# Side-chain recognition between a minibinder and an Aha1-like domain

A tryptophan on one of the target's helices marks this site. Its neighbor in the chain is a glycine, and around the pair lie phenylalanines, histidines, another tryptophan and a rim of charged residues. The target is the Activator of Hsp90 ATPase homologue 1/2-like C-terminal domain-containing protein from Sphingobacterium.

Target sequence: MSQDIIHIERTYPISPAALWQAMTDKKKLKDWFFDIPNFSTEVGAEFEFSKMEQENKNFHQCQVLEVKPGELFRFTWRHPKLPQGNSIITWRFIPRRGATTLHLTHEGLEHFKDAGDQFSQERFETGWERILGDSLTKFIEKL

Starting minibinder, 73 residues: QPPAFEDPADEARFERLLRLSTPEEARRLRELAQQSEIMREAFRQLAGGGTENGYDKFLFLYNFVPPELFRDQ

Co-folded model of the target and the binder:
């Protein structure tokens, strides 16, 4: 069944508040993700990442849609050269005994289906799995 | 194939990334690196400097950006 929705769950051995901070504090984001100087959790705020100053390019544009501190962070994602429309990324923080499960969804990917054969749901899913499974995991292990 | 990076340290880091990739992905990454200064600069910025998570950041970008955008000025 094709839903064009990515679902990823990963459990980390830290509290929901600690995982929330790791994923919404811009100094911590710089460590495991990207340097996002204008990152904000204010609903309606816009931010960008993967900027390359020599090339004056911005690869990712986001806008905050919904925030429930320690529980949910939801934002749009688009790329300037893709067809108009937004995908939506949701991070849910589910408490477990002694741990927290991150449930990530990325939906609305059908807006990008005409961007090229190599630009697919599999590539988005691979990207999320690598950054969460390796980079964020390593960051949390050092806390 | 000729080196994609003039700095031997960058070339060594890139060759290490290729060994961690599937043969098919390694071939595509090498071809793109030889054809695109934008891709080479992205690798230098994200994977350079010896940080352990630099490959993860670079591969995230690679997987979220259509390859033609690395060739577009």
């Amino acid at each position: 069944m094709s839903q064009d929705i990515i679902h990823i769950e990963r459990t980390y051995p830290i509290s929901p508040a600690a995982l929330w901070q790791a994923m919404t504090d811009k100094k911590k984001l710089k460590d495991w993700f990207f340097d996002i100087p204008n990152f904000s959790t204010e609903v309606g705020a816009e931010f960008e990442f993967s900027k390359m100053e020599q090339e004056n390019k911005n690869f990712h544009q986001c806008q905050v849609l919904e925030v429930k501190p320690g529980e949910l962070f939801r934002f749009t994602w688009r790329h300037p050269k893709l067809p108009q429309g937004n995908s939506i990324i949701t991070w849910r923080f589910i408490p477990r005994r002694g741990a927290t499960t991150l449930h990530l969804t990325h939906e609305g990917l059908e807006h990008f289906k005409d961007a090229g054969d190599q630009f697919s749901q599999e590539r988005f899913e691979t990207g999320w799995e690598r950054i969460l499974g390796d980079s964020l995991t390593k960051f949390i292990e050092k806390l | 194939q000729p080196p994609a990076f003039e700095d031997p340290a960058d070339e060594a880091r890139f060759e290490r990334l290729l060994r961690l990739s599937t043969p098919e992905e390694a071939r595509r990454l090498r071809e793109l690196a030889q054809q695109s200064e934008i891709m080479r600069e992205a690798f230098r910025q994200l994977a350079g400097g010896g940080t352990e998570n630099g490959y993860d950041k670079f591969l995230f970008l690679y997987n979220f950006v259509p390859p033609e955008l690395f060739r577009d000025q």

The binder lays its fourth helix across that pair, target Gly127 and Trp128, with further contacts from its third helix and C-terminal loop. Each trial makes one or more swaps in the parent, the best design up to that point. Every structure and binding effect described here is computed rather than measured.

## 1. Val65→Asn and Leu69→Glu

Both swaps fall in the binder's C-terminal loop, where Val65 rests on target Phe59 and Leu69 on target His79 and Lys81. In the prediction, the pair seems highly unfavorable to binding, and the starting design remains the parent.

No reliable bound arrangement emerges. Trading two nonpolar contacts for an amide and a carboxylate probably makes the loop costlier to bury, though neither swap can be blamed individually.

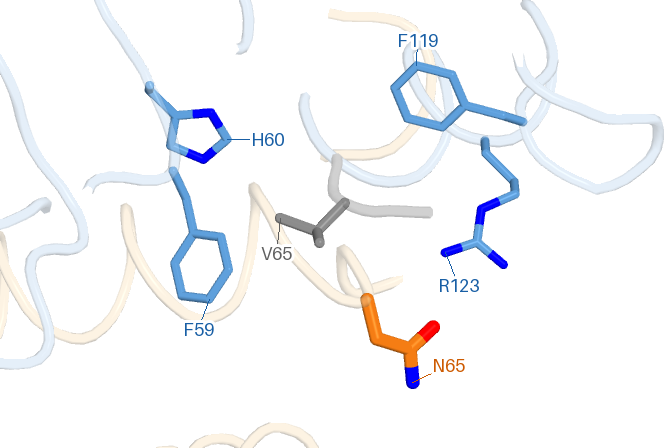
Val65→Asn laid onto the parent's pose, with the old side chain gray, the new one orange, and target Phe59, His60, Phe119 and Arg123 blue. Dashes in these pictures mark polar contacts in a single prediction; the text goes by what most predictions agree on, which may be fewer bonds.

## 2. Leu20→Arg

Leu20, on the binder's first helix, has no lasting contact with the target. The bottom line on arginine here is improved predicted binding, and the variant becomes the parent.

Arg20 forms a salt bridge with target Asp134. Its long, positive side chain appears to engage an acidic part of the rim that leucine cannot use.

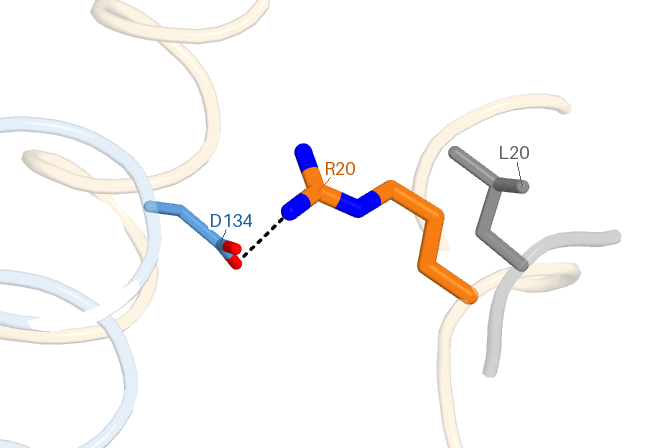
Leu20→Arg with target Asp134.

## 3. Phe64→Trp

At the end of the binder's fourth helix, Phe64 nestles among target His60, Trp77, Phe124, Gly127 and Trp128. Relative to the parent, tryptophan makes the modelled interaction much weaker, so the swap is dropped.

The variant cannot be placed with confidence. The indole is probably too bulky for this aromatic pocket.

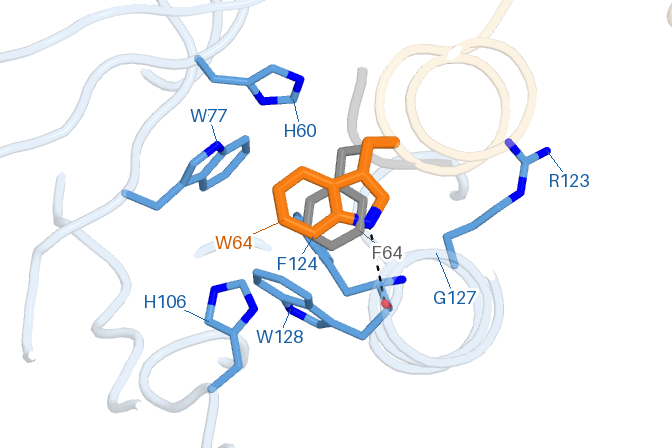
Phe64→Trp among target His60, Trp77, Phe124 and Trp128.

## 4. Tyr62→Leu

Tyr62, on the binder's fourth helix, lies against target Arg123 and hydrogen-bonds to it through both backbone and side chain. For leucine, the computed call is weakened binding, and the parent stands.

Leu62 only grazes target Gln118 and Arg123. Binder Asn63 gains a hydrogen bond to the target backbone, but Arg20 loses its salt bridge and Asp56 its hold on target Ser135. The cost may reflect this wider shift as much as the missing ring.

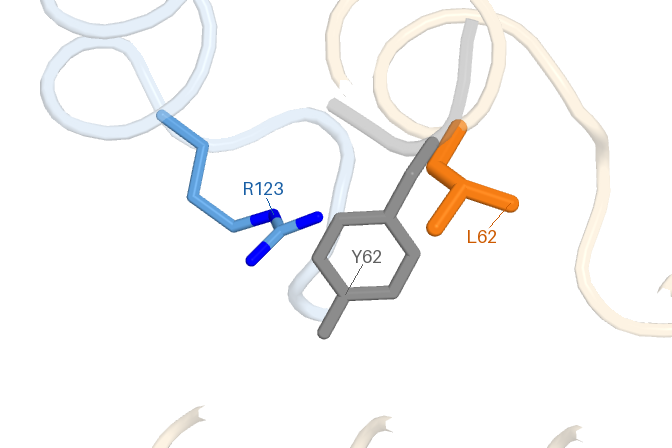
Tyr62→Leu beside target Arg123.

## 5. Glu68→Tyr

Glu68, in the binder's C-terminal loop, just brushes target Ala115. Placed in the parent, tyrosine seems strongly unfavorable to predicted binding and is not kept.

The model yields no dependable complex, and so faint an original contact does not explain so large an effect.

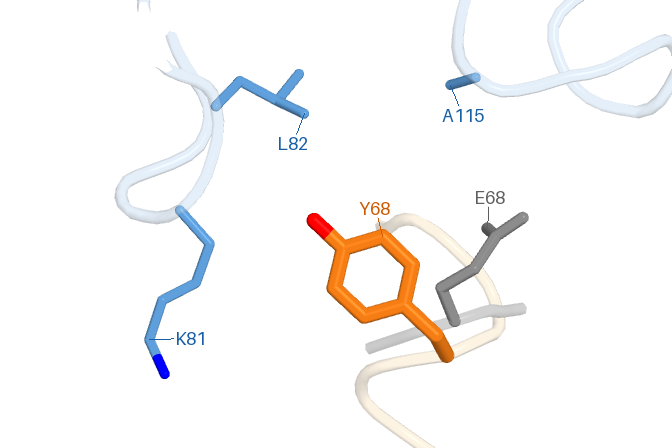
Glu68→Tyr near target Lys81, Leu82 and Ala115.

## 6. Gln73→Tyr

Gln73 ends the binder chain and hardly reaches target Glu55. The bottom line on this swap is far poorer computed binding, so glutamine stays.

The binder's placement becomes uncertain, for reasons the contacts do not reveal.

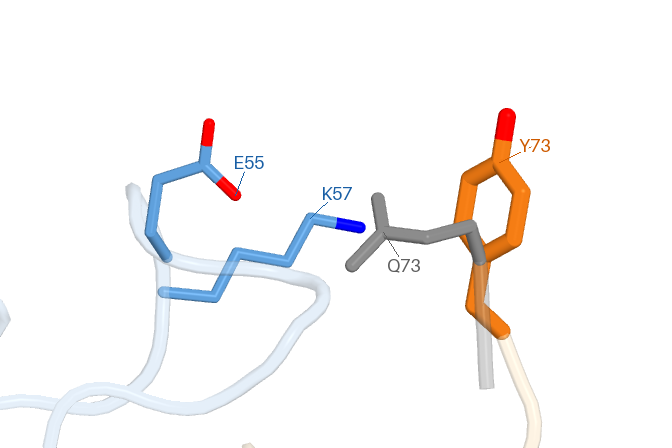
Gln73→Tyr near target Glu55 and Lys57.

## 7. Glu25→Tyr

From the binder's second helix, Glu25 forms a salt bridge with target Arg130. Relative to the parent, tyrosine makes the predicted interaction much weaker and is set aside.

No convincing pose is found. A neutral phenol cannot replace a carboxylate opposite arginine, so the lost charge pair is a likely cause.

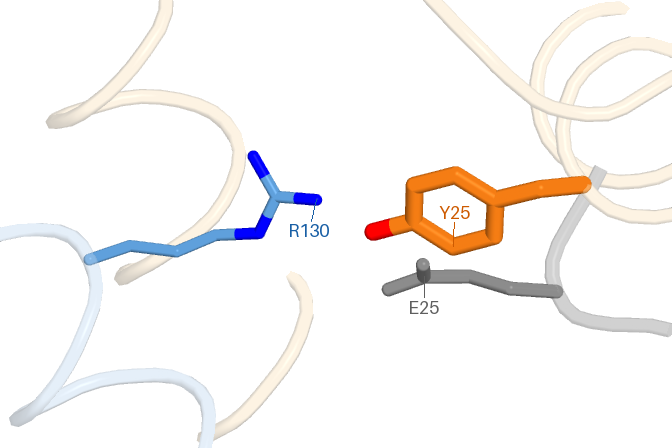
Glu25→Tyr with target Arg130.

## 8. Phe60→Lys

Phe60, midway along the binder's fourth helix, touches target Phe33, Phe34, Phe49, Gly127, Trp128 and Ile131. The computed call on lysine is greatly weakened binding, leaving the parent unchanged.

The variant has no well-defined position on the target. Lysine presumably gives up the ring's broad packing while bringing a charge into hydrophobic surroundings.

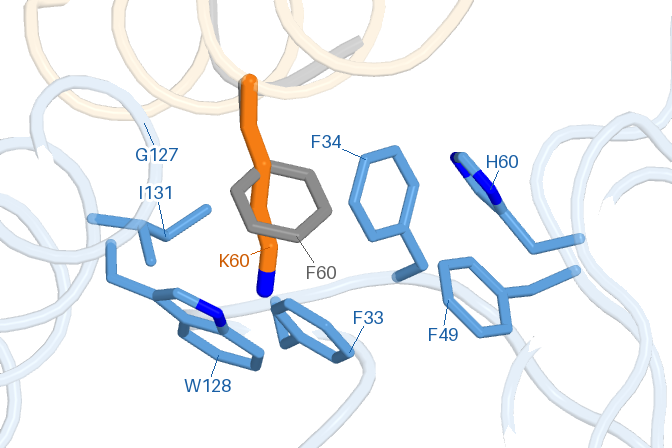
Phe60→Lys laid onto the parent's pose, among target Phe33, Phe34, Phe49, Trp128 and Ile131.

## 9. Phe64→Met

Binder Phe64 still occupies the pocket of target His60, Trp77, Phe124, Gly127 and Trp128. Methionine seems favorable to modelled binding, and this variant becomes the parent.

Met64 retains contact with target Trp77, Phe124 and Trp128, and its backbone hydrogen-bonds to target His79. Binder Phe60 now also reaches target Trp77. A flexible, unbranched thioether may fit between these rings more easily than phenylalanine or the larger tryptophan.

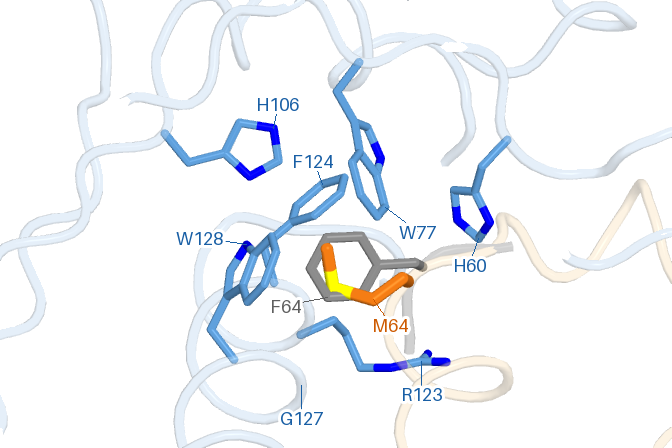
Phe64→Met among target His60, Trp77, Phe124 and Trp128.

## 10. Glu68→Asp

Binder Glu68 now skims target Leu82 and Ala115. The upshot of shortening it is essentially unaffected predicted binding, and the parent is retained.

Asp68 makes only glancing contact with target Ala115. Set beside the tyrosine result, this suggests that charge or modest size matters here more than exact reach.

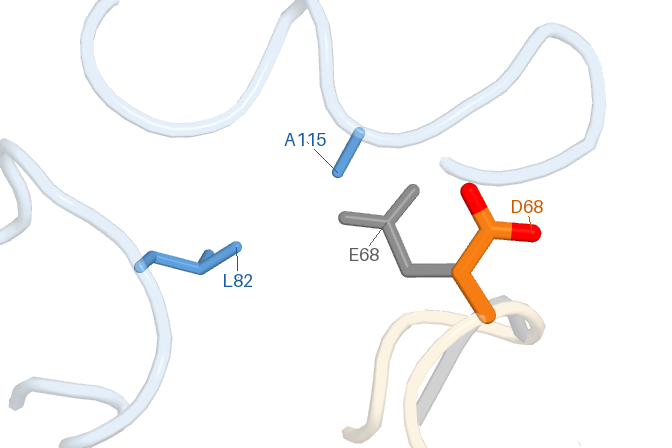
Glu68→Asp near target Leu82 and Ala115.

## 11. Asn63→Met

Asn63, on the binder's fourth helix, hydrogen-bonds to target Arg123 and lies over target Thr126 and Gly127. Methionine makes the computed interaction neither clearly stronger nor weaker than the parent's, and is not adopted.

Met63 touches the same residues without the hydrogen bond, while binder Glu25 gains a salt bridge to target Arg123. The gains and losses may roughly cancel.

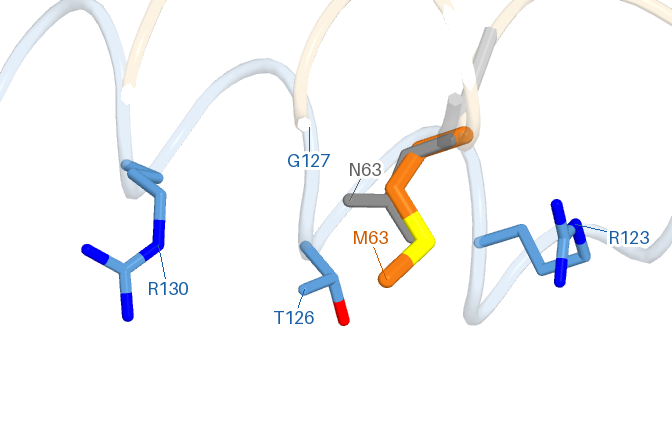
Asn63→Met with target Arg123, Thr126, Gly127 and Arg130.

## 12. Leu46→Gly and Met64→Ile

Leu46, on the binder's third helix, leans on target Phe34. Binder Met64 sits against target Trp77, Phe124 and Trp128, with its backbone bonded to target His79. The call on the pair is sharply weakened predicted binding, and both swaps are discarded.

No trustworthy complex results. Glycine removes a contact and may loosen the helix, while branched isoleucine may fit the pocket poorly. The trial cannot separate these effects.

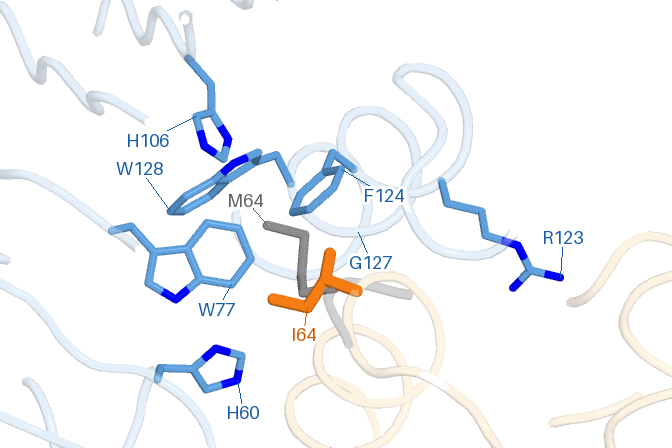
Met64→Ile among target His60, Trp77, Phe124 and Trp128.

## 13. Asn63→Thr

The parent's Asn63 still bonds to target Arg123 and covers target Thr126 and Gly127. Threonine seems largely inconsequential for modelled binding, so asparagine stays.

Thr63 touches the same residues and hydrogen-bonds to target Arg130 and, through its backbone, to target Arg123. With methionine also tolerated, the position appears to accept varied chemistry.

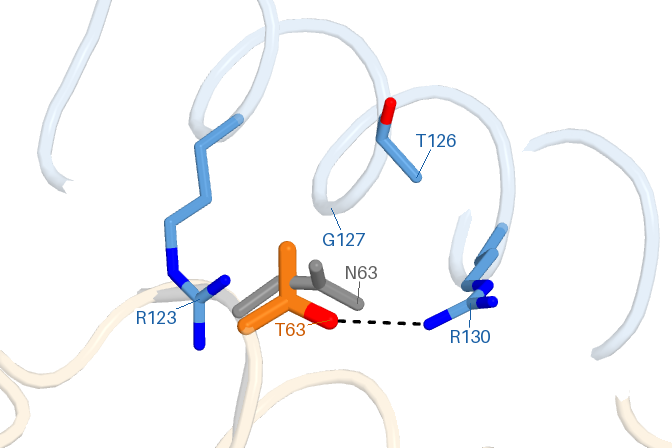
Asn63→Thr with target Arg123, Thr126, Gly127 and Arg130.

## 14. Leu61→Met and Tyr62→Ile

On the binder's fourth helix, Leu61 contacts target Phe59, while Tyr62 meets target Arg123 through packing and a backbone hydrogen bond. The bottom line is predicted binding about the same, and neither swap is carried forward.

Met61 spans target Ser50 and Phe59, Ile62 scarcely meets target Arg123, and binder Asp56 gains a salt bridge to target Arg130. Such gains may offset the loss of tyrosine, although neither swap is tested alone.

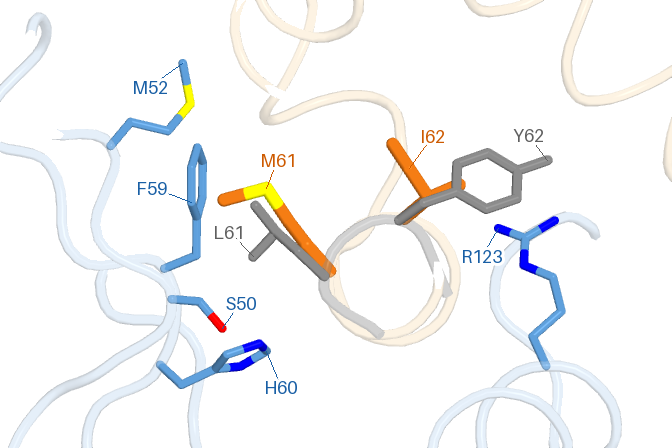
Leu61→Met and Tyr62→Ile with target Ser50, Met52, Phe59, His60 and Arg123.

## 15. Val65→Thr and Phe70→Trp

In the binder's C-terminal loop, Val65 and Phe70 both press against target Phe59. Relative to the parent, the swaps make the predicted interaction stronger, and both are carried forward.

Both new residues keep that contact, and Thr65 adds a hydrogen bond to target His60. Unlike the asparagine tried earlier, threonine preserves valine's branched shape, while tryptophan offers a broader ring than phenylalanine. Either or both could account for the gain.

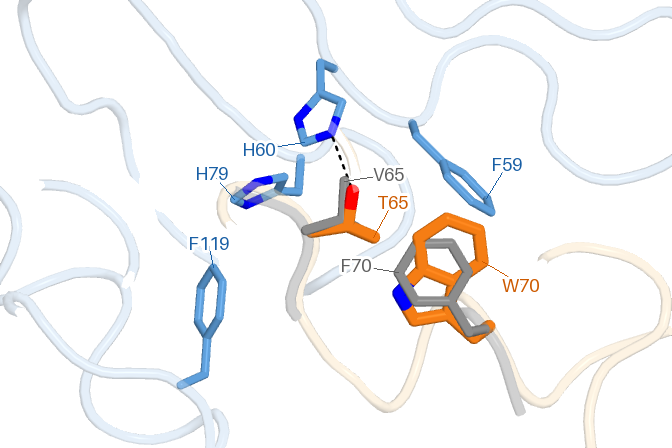
Val65→Thr and Phe70→Trp with target Phe59, His60, His79 and Phe119.

## 16. Asp72→Asn

Asp72, near the binder's C-terminus, makes no persistent target contact. The computed call on asparagine is binding about unchanged, and the parent stands.

Asn72 likewise finds no steady partner, so this charge probably matters little.

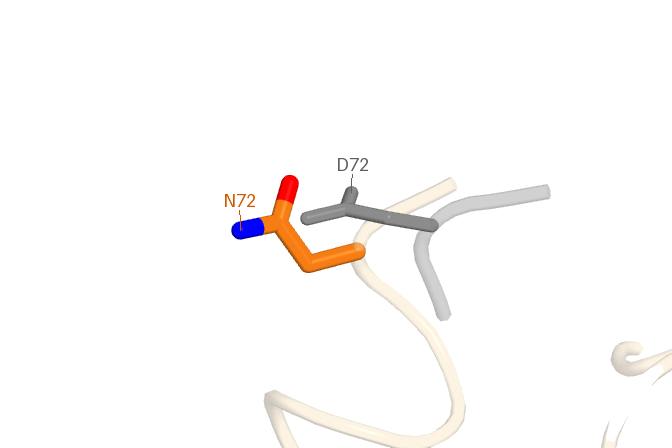
Asp72→Asn, with no target residue close enough to be drawn.

## 17. Asp56→Thr

Asp56, on the binder's fourth helix, touches target Asp134 and Ser135, putting two negative charges close together. The verdict on threonine is improved predicted binding, and the variant becomes the parent.

Thr56 hydrogen-bonds to target Asp134 and fits against it and target Arg130 and Ile131. The likely benefit is that a hydrogen-bond donor replaces a repelling charge.

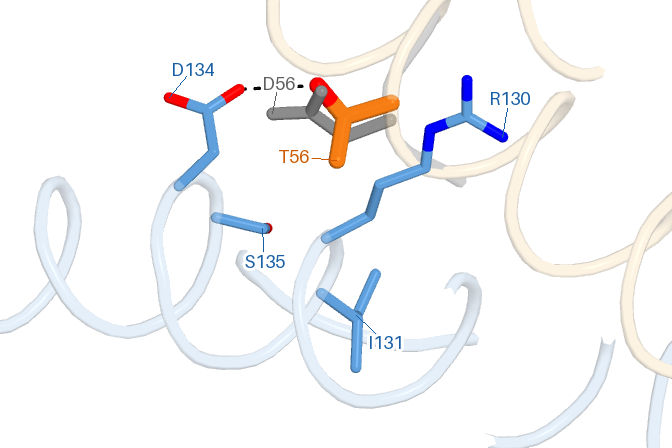
Asp56→Thr with target Arg130, Ile131, Asp134 and Ser135.

## 18. Leu61→Phe

Binder Leu61 now rests on target Ser50. Placed in the parent, phenylalanine seems unfavorable to computed binding, and leucine is kept.

Phe61 reaches target Phe34, Met52, Phe59 and His60, while binder Asn63 loses touch with target Thr126. The contacts do not readily explain the decline, and broader packing evidently need not improve a prediction.

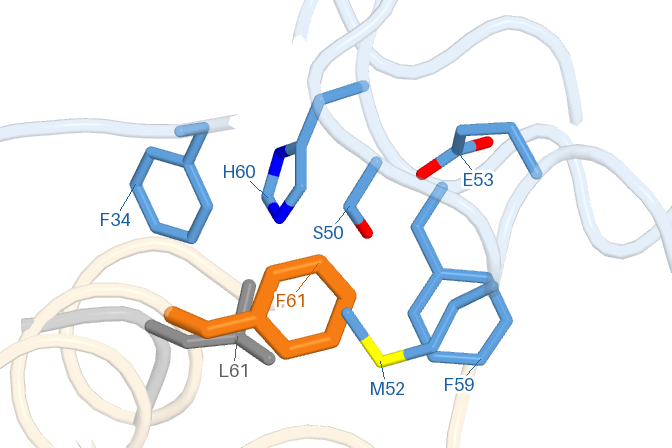
Leu61→Phe with target Phe34, Ser50, Met52, Phe59 and His60.

## What the target asks of a binder

The best design overall comes from trial 17 and carries Leu20→Arg, Asp56→Thr, Phe64→Met, Val65→Thr and Phe70→Trp. Its predicted binding is far better than the starting design's, and its interface is modelled with confidence.

Final sequence: QPPAFEDPADEARFERLLRRSTPEEARRLRELAQQSEIMREAFRQLAGGGTENGYTKFLFLYNMTPPELWRDQ

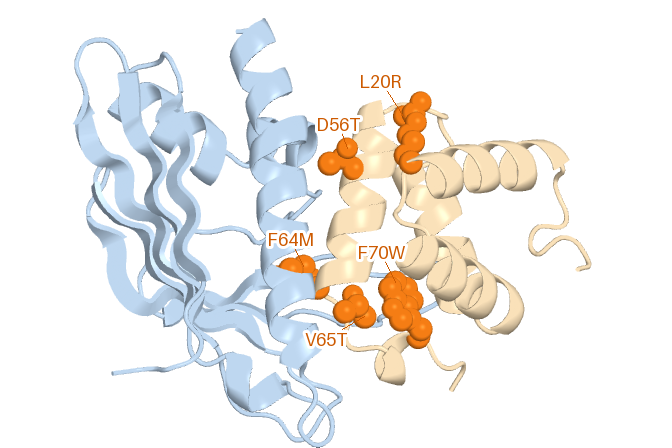
The whole final complex, with the target pale blue, the binder pale orange, and side chains that differ from the start as orange spheres.

The predictions favor a hydrophobic center on the binder's fourth helix: phenylalanine at position 60, against target Phe33, Phe34 and Trp128, and flexible methionine at 64, among target Trp77, Phe124 and Trp128. In the adjoining loop they favor Thr65 and Trp70 as a pair, covering target Phe59 and bonding to target His60.

At the rim they favor complementary partners: binder Glu25 opposite target Arg130, Tyr62 against target Arg123, and a neutral hydrogen-bond donor at 56 beside target Asp134. Arginine is preferred to leucine at binder position 20, although its salt bridge comes and goes and is absent from the final model. Binder positions 63 and 72 tolerate the swaps tried.

The predictions argue against lysine at binder position 60, larger aromatic side chains at 61 or 64, leucine at 62, and tyrosine at 25, 68 or 73. They also disfavor Asn65 combined with Glu69, and Gly46 combined with Ile64. Overall, they favor close nonpolar fit over bulk at the center, with matched charges and hydrogen bonds around it.